Tuning a minibinder against a KaiB domain-containing protein

The starting design is a 92-residue minibinder that rests its fourth and fifth helices against its target, a KaiB domain-containing protein. Every structure and binding outcome described here is computed, not measured.

Target sequence: MKVSVVYREESDHARAVIDFVRDYQRQTGRELETIDPDSPEGAQFCRTYDIVEYPSIVAASNEGVLQNLWRGLPLPLINELSYYDHDE

Starting design: EGEERRMLERLRRLLEAVERAESTGDVEEVRAAAEEFREELSEEQIELLVEAARDPRKRDRIRRSLKFIIEHGGDAESRAERLLIQVERLSQ

A model of the two together, with the target as the first chain:
Amino acid sequence: MKVSVVYREESDHARAVIDFVRDYQRQTGRELETIDPDSPEGAQFCRTYDIVEYPSIVAASNEGVLQNLWRGLPLPLINELSYYDHDE
Amino acid sequence: EGEERRMLERLRRLLEAVERAESTGDVEEVRAAAEEFREELSEEQIELLVEAARDPRKRDRIRRSLKFIIEHGGDAESRAERLLIQVERLSQ
Repeated sequence: MKVSVVYREESDHARAVIDFVRDYQRQTGRELETIDPDSPEGAQFCRTYDIVEYPSIVAASNEGVLQNLWRGLPLPLINELSYYDHDE
Repeated sequence: EGEERRMLERLRRLLEAVERAESTGDVEEVRAAAEEFREELSEEQIELLVEAARDPRKRDRIRRSLKFIIEHGGDAESRAERLLIQVERLSQ
């Protein structure tokens, strides 16, 4: 399973996301993927999972099936995400 | 009896209150359950939690976090810490 964060770098929520991603790596030792919704790839990602607000966090299976979605603020607990973030 | 059992009981009462607020719109049960956490949460944080329970988006986030904390939160101190962190984030 893979966990990804969609956010805009030039936004009011960017600082919260950046701090969260850093804390996630510090606590779990794993990189949390970030996605720019304004990039071509990020826009397609948002269409796939119906992401219409930011930040949003997606947990998807290796096959791309949505397992969980956290829309907007507040950001969830790091442990909620790391529960999904493992190599199975 | 253990600290862990009491913590789980308080968290389950809080979760149930949050779930009932979804159906009824009445947050007074949430307030009553949150008051059991006066040693862990300030009065202001209890009010923040109660106000968040009125909002469908924040209520859903709290509900999901509470379920996770109950199922995966570790000992009583760790569960209390996770609750406090999530309540603090309600001001985001």

From helix 4, the binder's Arg57 forms a salt bridge with target Glu53, Arg61 and Arg64 reach a target strand, and Phe68 and His72 lie against a target helix. The binder's Ile69, joined by Arg82, Ile85 and Gln86 of helix 5, meets Leu77 in a target loop. Each round compares a mutation with the baseline, meaning the best design so far.

Round 1. Is predicted binding to the target enhanced by Gln86→Asn?

Result: No, it is greatly diminished. Gln86 rests against target Leu77, whereas the variant has no reliable placement on the target. Asparagine keeps the amide but is one carbon shorter, so lost reach may be the cause. The starting design remains the baseline.

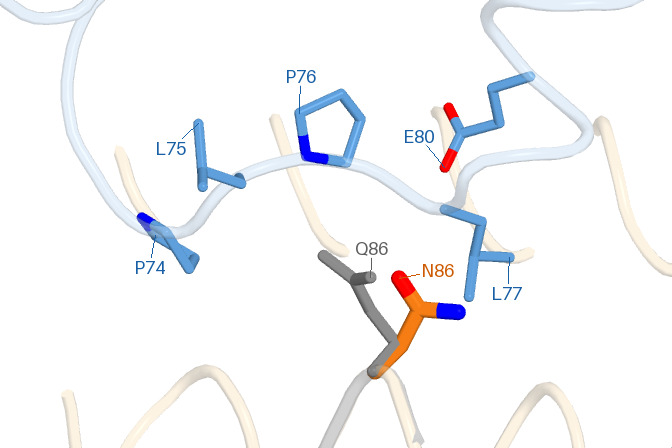
Gln86→Asn laid onto the baseline pose near target Pro76, Leu77 and Glu80, with the old side chain gray, the new one orange and target residues blue. In every panel, a dashed line is a polar contact in that particular model; the text counts only contacts that most of the models share.

Round 2. What is the computed binding outcome of Arg64→Asn?

Result: A large reduction. Arg64 hydrogen-bonds to Asn68 and the backbone of Leu69 in the target strand. Asparagine can also donate hydrogen bonds, but probably cannot span the same gap, and the variant's position is uncertain. Arg64 stays.

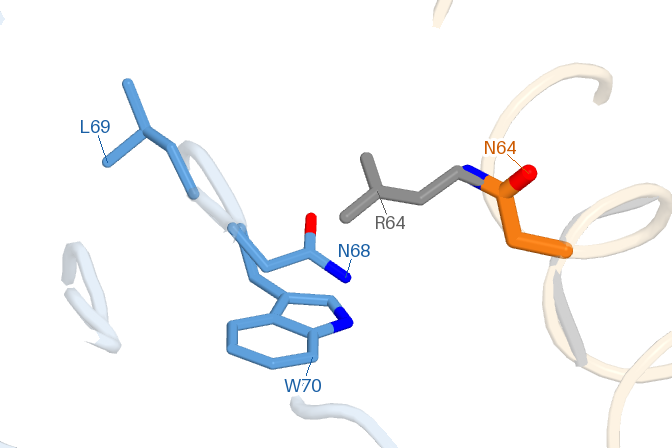
Arg64→Asn laid onto the baseline pose beside target Asn68, Leu69 and Trp70.

Round 3. Is Arg61→Lys a gain, a loss or neutral for modelled binding?

Result: A large loss. Arg61 lies against target Trp70 and Pro74 and hydrogen-bonds to the backbone of Arg71 and Pro74. Lysine preserves the charge, yet no convincing complex emerges. This suggests that the site needs arginine's flat guanidinium group, which can both lie against rings and donate hydrogen bonds in several directions. The mutation is dropped.

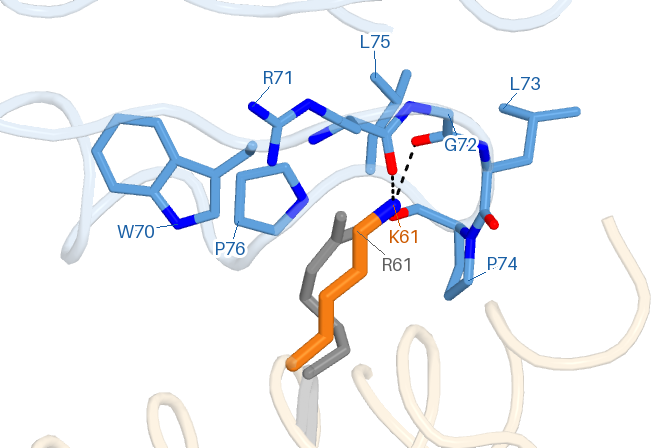
Arg61→Lys beside the target stretch from Trp70 to Pro76.

Round 4. Is Ile85→Trp predicted to make this binder stickier to the target?

Result: No, far less sticky. Ile85 makes a hydrophobic contact with target Leu77. Tryptophan is hydrophobic too, but its double ring may be too bulky here, and the variant cannot be placed with confidence. The baseline is unchanged.

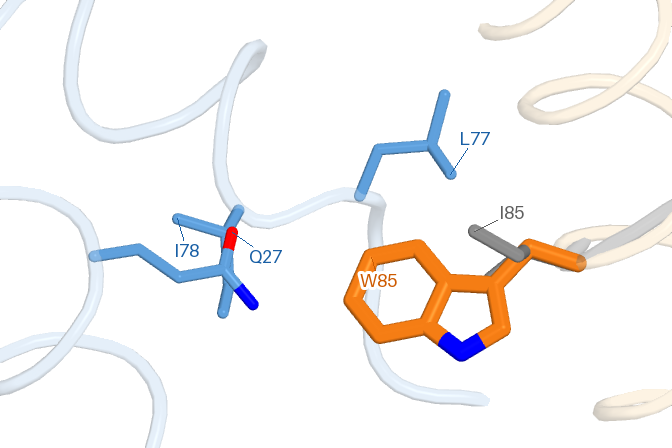
Ile85→Trp laid onto the baseline pose near target Gln27, Leu77 and Ile78.

Round 5. What does Arg64→Met do to predicted binding?

Result: It impairs binding. Methionine offers much of arginine's length, but its side chain cannot donate hydrogen bonds to target Asn68 or the Leu69 backbone. The variant's pose is unresolved, so blaming those missing bonds is an inference. Arg64 is retained.

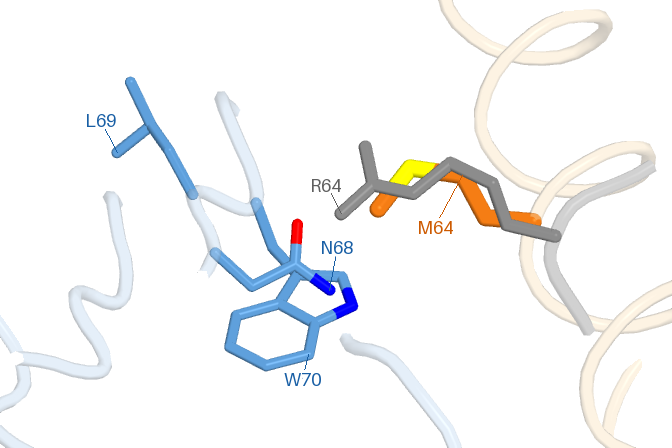
Arg64→Met beside target Asn68, Leu69 and Trp70.

Round 6. Should you expect Ile85→Val to leave binding intact, or change it?

Result: Expect it to stay about intact. Valine, like isoleucine, is branched and nonpolar, and it still rests against target Leu77. The extra carbon of isoleucine apparently adds little. With no clear advantage to the swap, the baseline keeps Ile85.

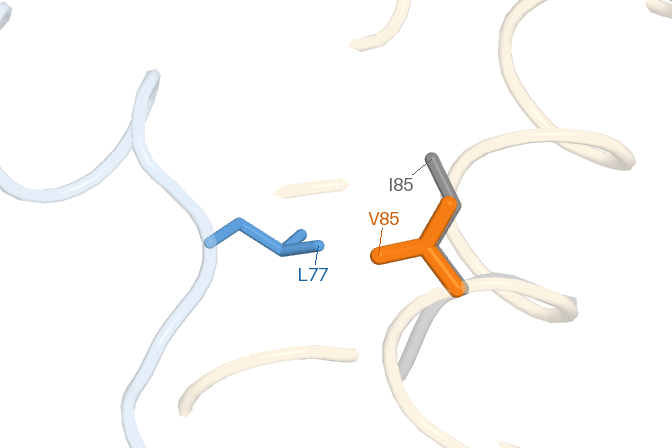
Ile85→Val next to target Leu77.

Round 7. Is computed binding enhanced in the Phe68→Leu variant?

Result: No, it is sharply diminished. Phe68 lies across Asn79, Glu80 and Tyr83 on the target helix, and with leucine no dependable binding arrangement appears. A broad aromatic face probably covers this surface better than a smaller, branched side chain. Phe68 stays.

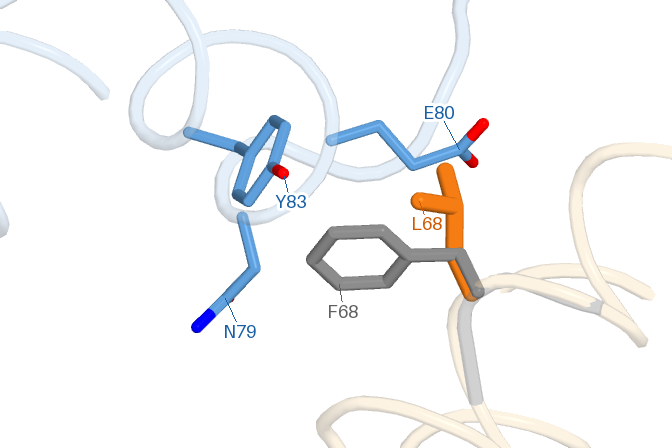
Phe68→Leu laid onto the baseline pose by target Asn79, Glu80 and Tyr83.

Round 8. What is the predicted binding outcome of Arg61→Tyr?

Result: A steep reduction. A tyrosine ring could in principle lie against target Trp70 and Pro74, but its hydroxyl is probably a poor substitute for arginine's hydrogen bonds to the target backbone. Where this variant sits is unclear, and it is set aside.

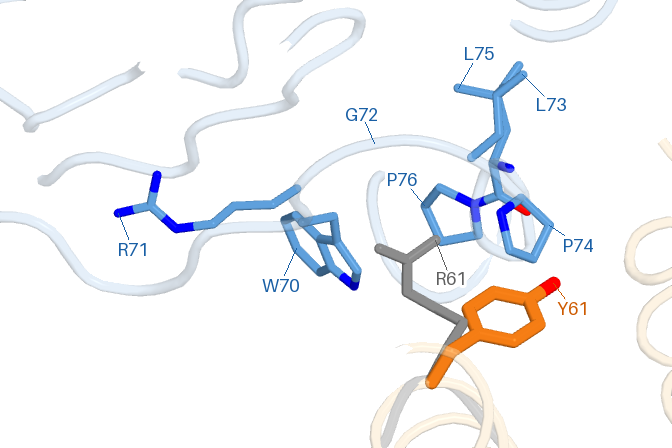
Arg61→Tyr laid onto the baseline pose along target Trp70 through Pro76.

Round 9. Would you label Arg82→Gln a gain, a loss or neutral for computed binding?

Result: A gain. Arg82 touches target Leu77 and hydrogen-bonds to Asn79. Glutamine keeps the Leu77 contact and gives up the hydrogen bond, so its own contacts do not explain the improvement. A shorter, uncharged side chain may simply be easier to accommodate. Gln82 joins the baseline.

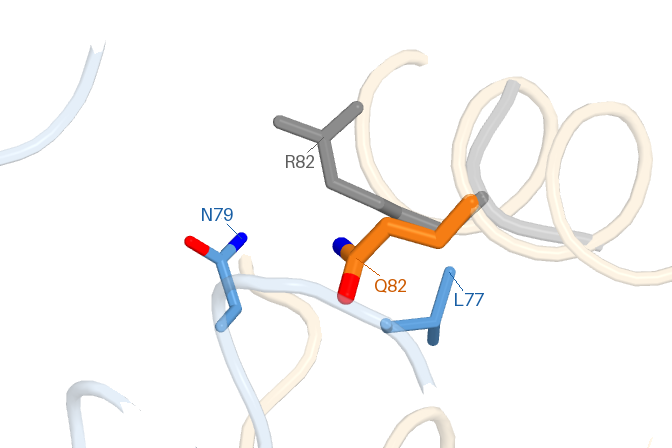
Arg82→Gln with target Leu77 and Asn79.

Round 10. Does Arg61→Met make the binder stickier in the prediction?

Result: No, much less sticky. In this baseline, Arg61 contacts target Trp70, Pro74 and Pro76 and hydrogen-bonds to the backbone of Arg71, Gly72 and Pro74. Methionine is long and flexible but has no side-chain donor, which may be why the variant finds no trustworthy pose. Arg61 remains.

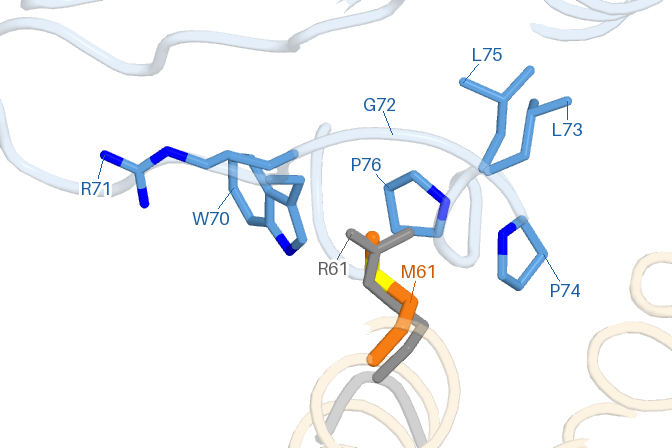
Arg61→Met alongside target residues Trp70 to Pro76.

Round 11. What does Gln86→Glu do to modelled binding?

Result: It severely impairs binding. Glutamate nearly matches the shape of the glutamine that meets target Leu77, yet the complex becomes uncertain. The new negative charge is the likely culprit, perhaps because it is partly buried or repelled by nearby target Glu80. The mutation is not kept.

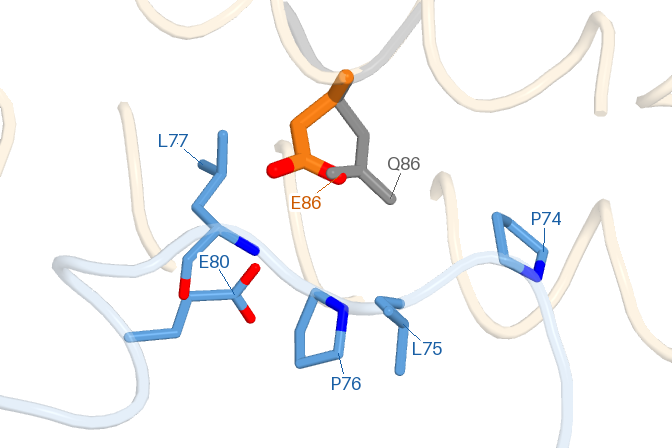
Gln86→Glu laid onto the baseline pose near target Pro76, Leu77 and Glu80.

Round 12. Should you expect Ile85→Glu to leave binding intact, or change it?

Result: Expect a large change for the better. Glutamate preserves the contact with target Leu77 and adds a hydrogen bond to the backbone of Ile78. That residue lies where the target loop gives way to a helix, and exposed backbone NH groups at the start of a helix are good partners for a carboxylate, a plausible reason for the gain.

Elsewhere, the binder's Ser65 now meets target Leu77, while binder Arg61, Arg64 and Gln82 lose their packing against target Pro76, Trp70 and Leu77, respectively. The baseline now carries Arg82→Gln/Ile85→Glu.

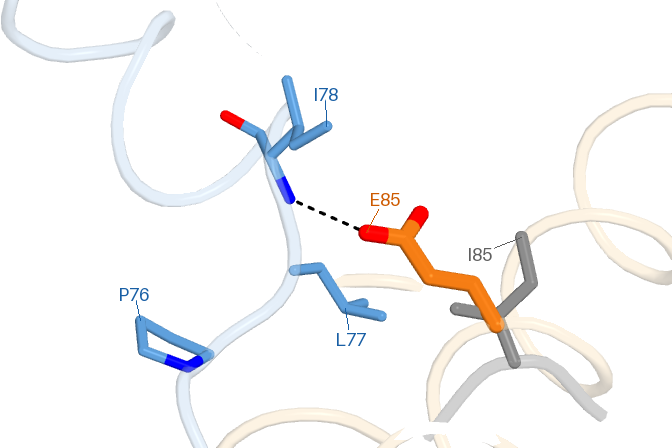
Ile85→Glu beside target Pro76, Leu77 and Ile78.

Round 13. Is predicted binding enhanced by Ser65→Met?

Result: No, it is greatly diminished. Ser65, on helix 4, touches target Leu77 and hydrogen-bonds to Glu80. Methionine contacts both Pro76 and Leu77 but forfeits that bond, and the binder's Arg64 loses its hydrogen bonds to target Asn68 and Leu69. The added bulk seems to buy local packing at the cost of polar contacts along the helix. Ser65 stays.

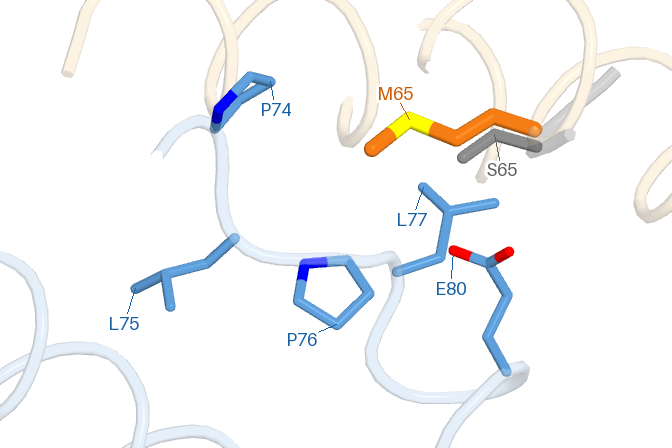
Ser65→Met near target Pro74 through Leu77 and Glu80.

Round 14. What is the modelled binding outcome of Arg61→Ile?

Result: A large reduction. Isoleucine still touches target Pro74, but the Trp70 contact and the backbone hydrogen bonds to Arg71 and Pro74 disappear. The binder shifts, and its Arg89 loses a hydrogen bond to the backbone of target Pro76. Arg61 thus appears to help position the whole binder, and it is kept.

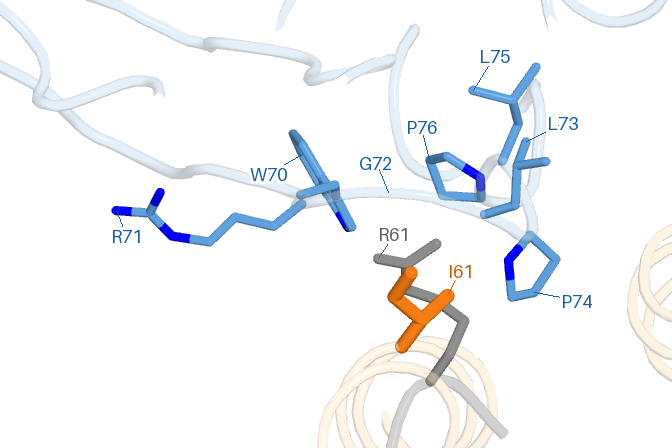
Arg61→Ile with the target segment from Trp70 to Pro76.

Round 15. Does Phe68→Arg count as a gain, a loss or neutral for predicted binding?

Result: A heavy loss. Arginine might seem a match for target Glu80, but the variant has no credible docked position. As with leucine, the likely problem is removing the aromatic ring that covers target Asn79, Glu80 and Tyr83. The baseline keeps Phe68.

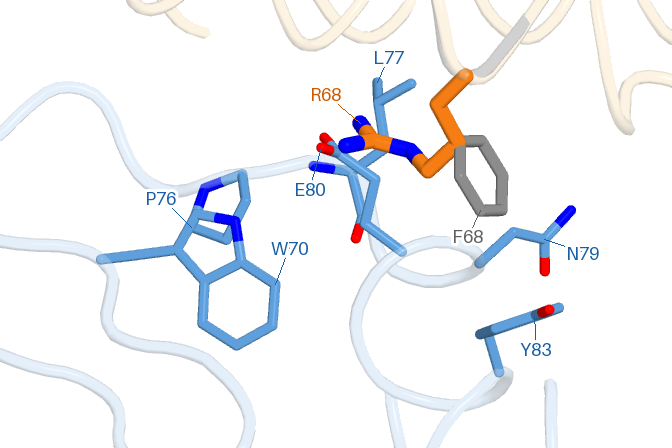
Phe68→Arg laid onto the baseline pose near target residues including Asn79, Glu80 and Tyr83.

Round 16. Is Glu85→Asn expected to make the binder stickier?

Result: No, far less sticky. Asparagine only grazes target Leu77 and loses the hydrogen bond to the Ile78 backbone, probably because it lacks glutamate's reach and charge. The binder's Ser65 also parts from Leu77. A hydrogen bond gained between binder Gln92 and the backbone of target Leu75 does not compensate, and Glu85 stays.

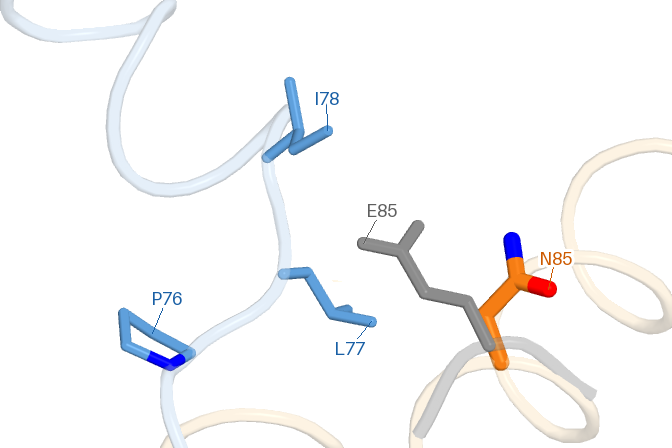
Glu85→Asn beside target Pro76, Leu77 and Ile78.

Round 17. What does Gln86→Met do to computed binding?

Result: It enhances binding. In this baseline Gln86 only brushes target Leu77, and methionine does the same, so direct contacts offer no explanation. Binder Gln92 gains a hydrogen bond to the backbone of target Leu75, although that also happens in the unfavorable Glu85→Asn variant. Taken with the asparagine and glutamate results at position 86, the outcome suggests a preference for a long, uncharged side chain. Met86 is carried forward.

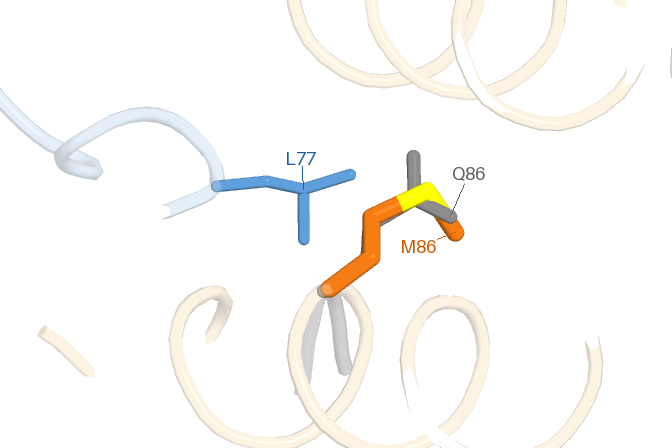
Gln86→Met next to target Leu77.

The best design of the series carries Arg82→Gln/Ile85→Glu/Gln86→Met. Its predicted binding is far better than that of the starting design, and its interface is modelled with confidence.

Final design: EGEERRMLERLRRLLEAVERAESTGDVEEVRAAAEEFREELSEEQIELLVEAARDPRKRDRIRRSLKFIIEHGGDAESRAEQLLEMVERLSQ

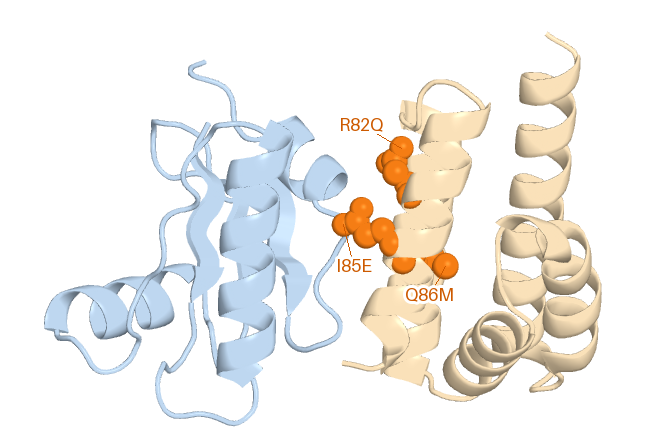
The final complex, with the target pale blue, the binder pale orange and the side chains that differ from the start shown as orange spheres.

The predictions favor a binder that surrounds target Leu77 while hydrogen-bonding to the exposed backbone on either side of it. On helix 4, they favor arginine at 61 for both packing and backbone bonds, arginine at 64 to reach the target strand, a small polar serine at 65 facing target Glu80, and an aromatic phenylalanine at 68 against the target helix. On helix 5, they favor glutamate at 85 to reach the backbone of target Ile78, with uncharged glutamine at 82 and methionine at 86, although contacts do not explain those last preferences. The binder's Arg57, Ile69, His72, Arg89 and Gln92 complete the interface, but no round tests alternatives to them.

The predictions argue against replacing the binder's Arg61, even with lysine, shortening Arg64 or removing its donors, and giving up the ring of Phe68. They also disfavor bulky replacements at 65 or 85, a short asparagine at 85 or 86, and a negative charge at 86, even though that same charge is favored one position earlier.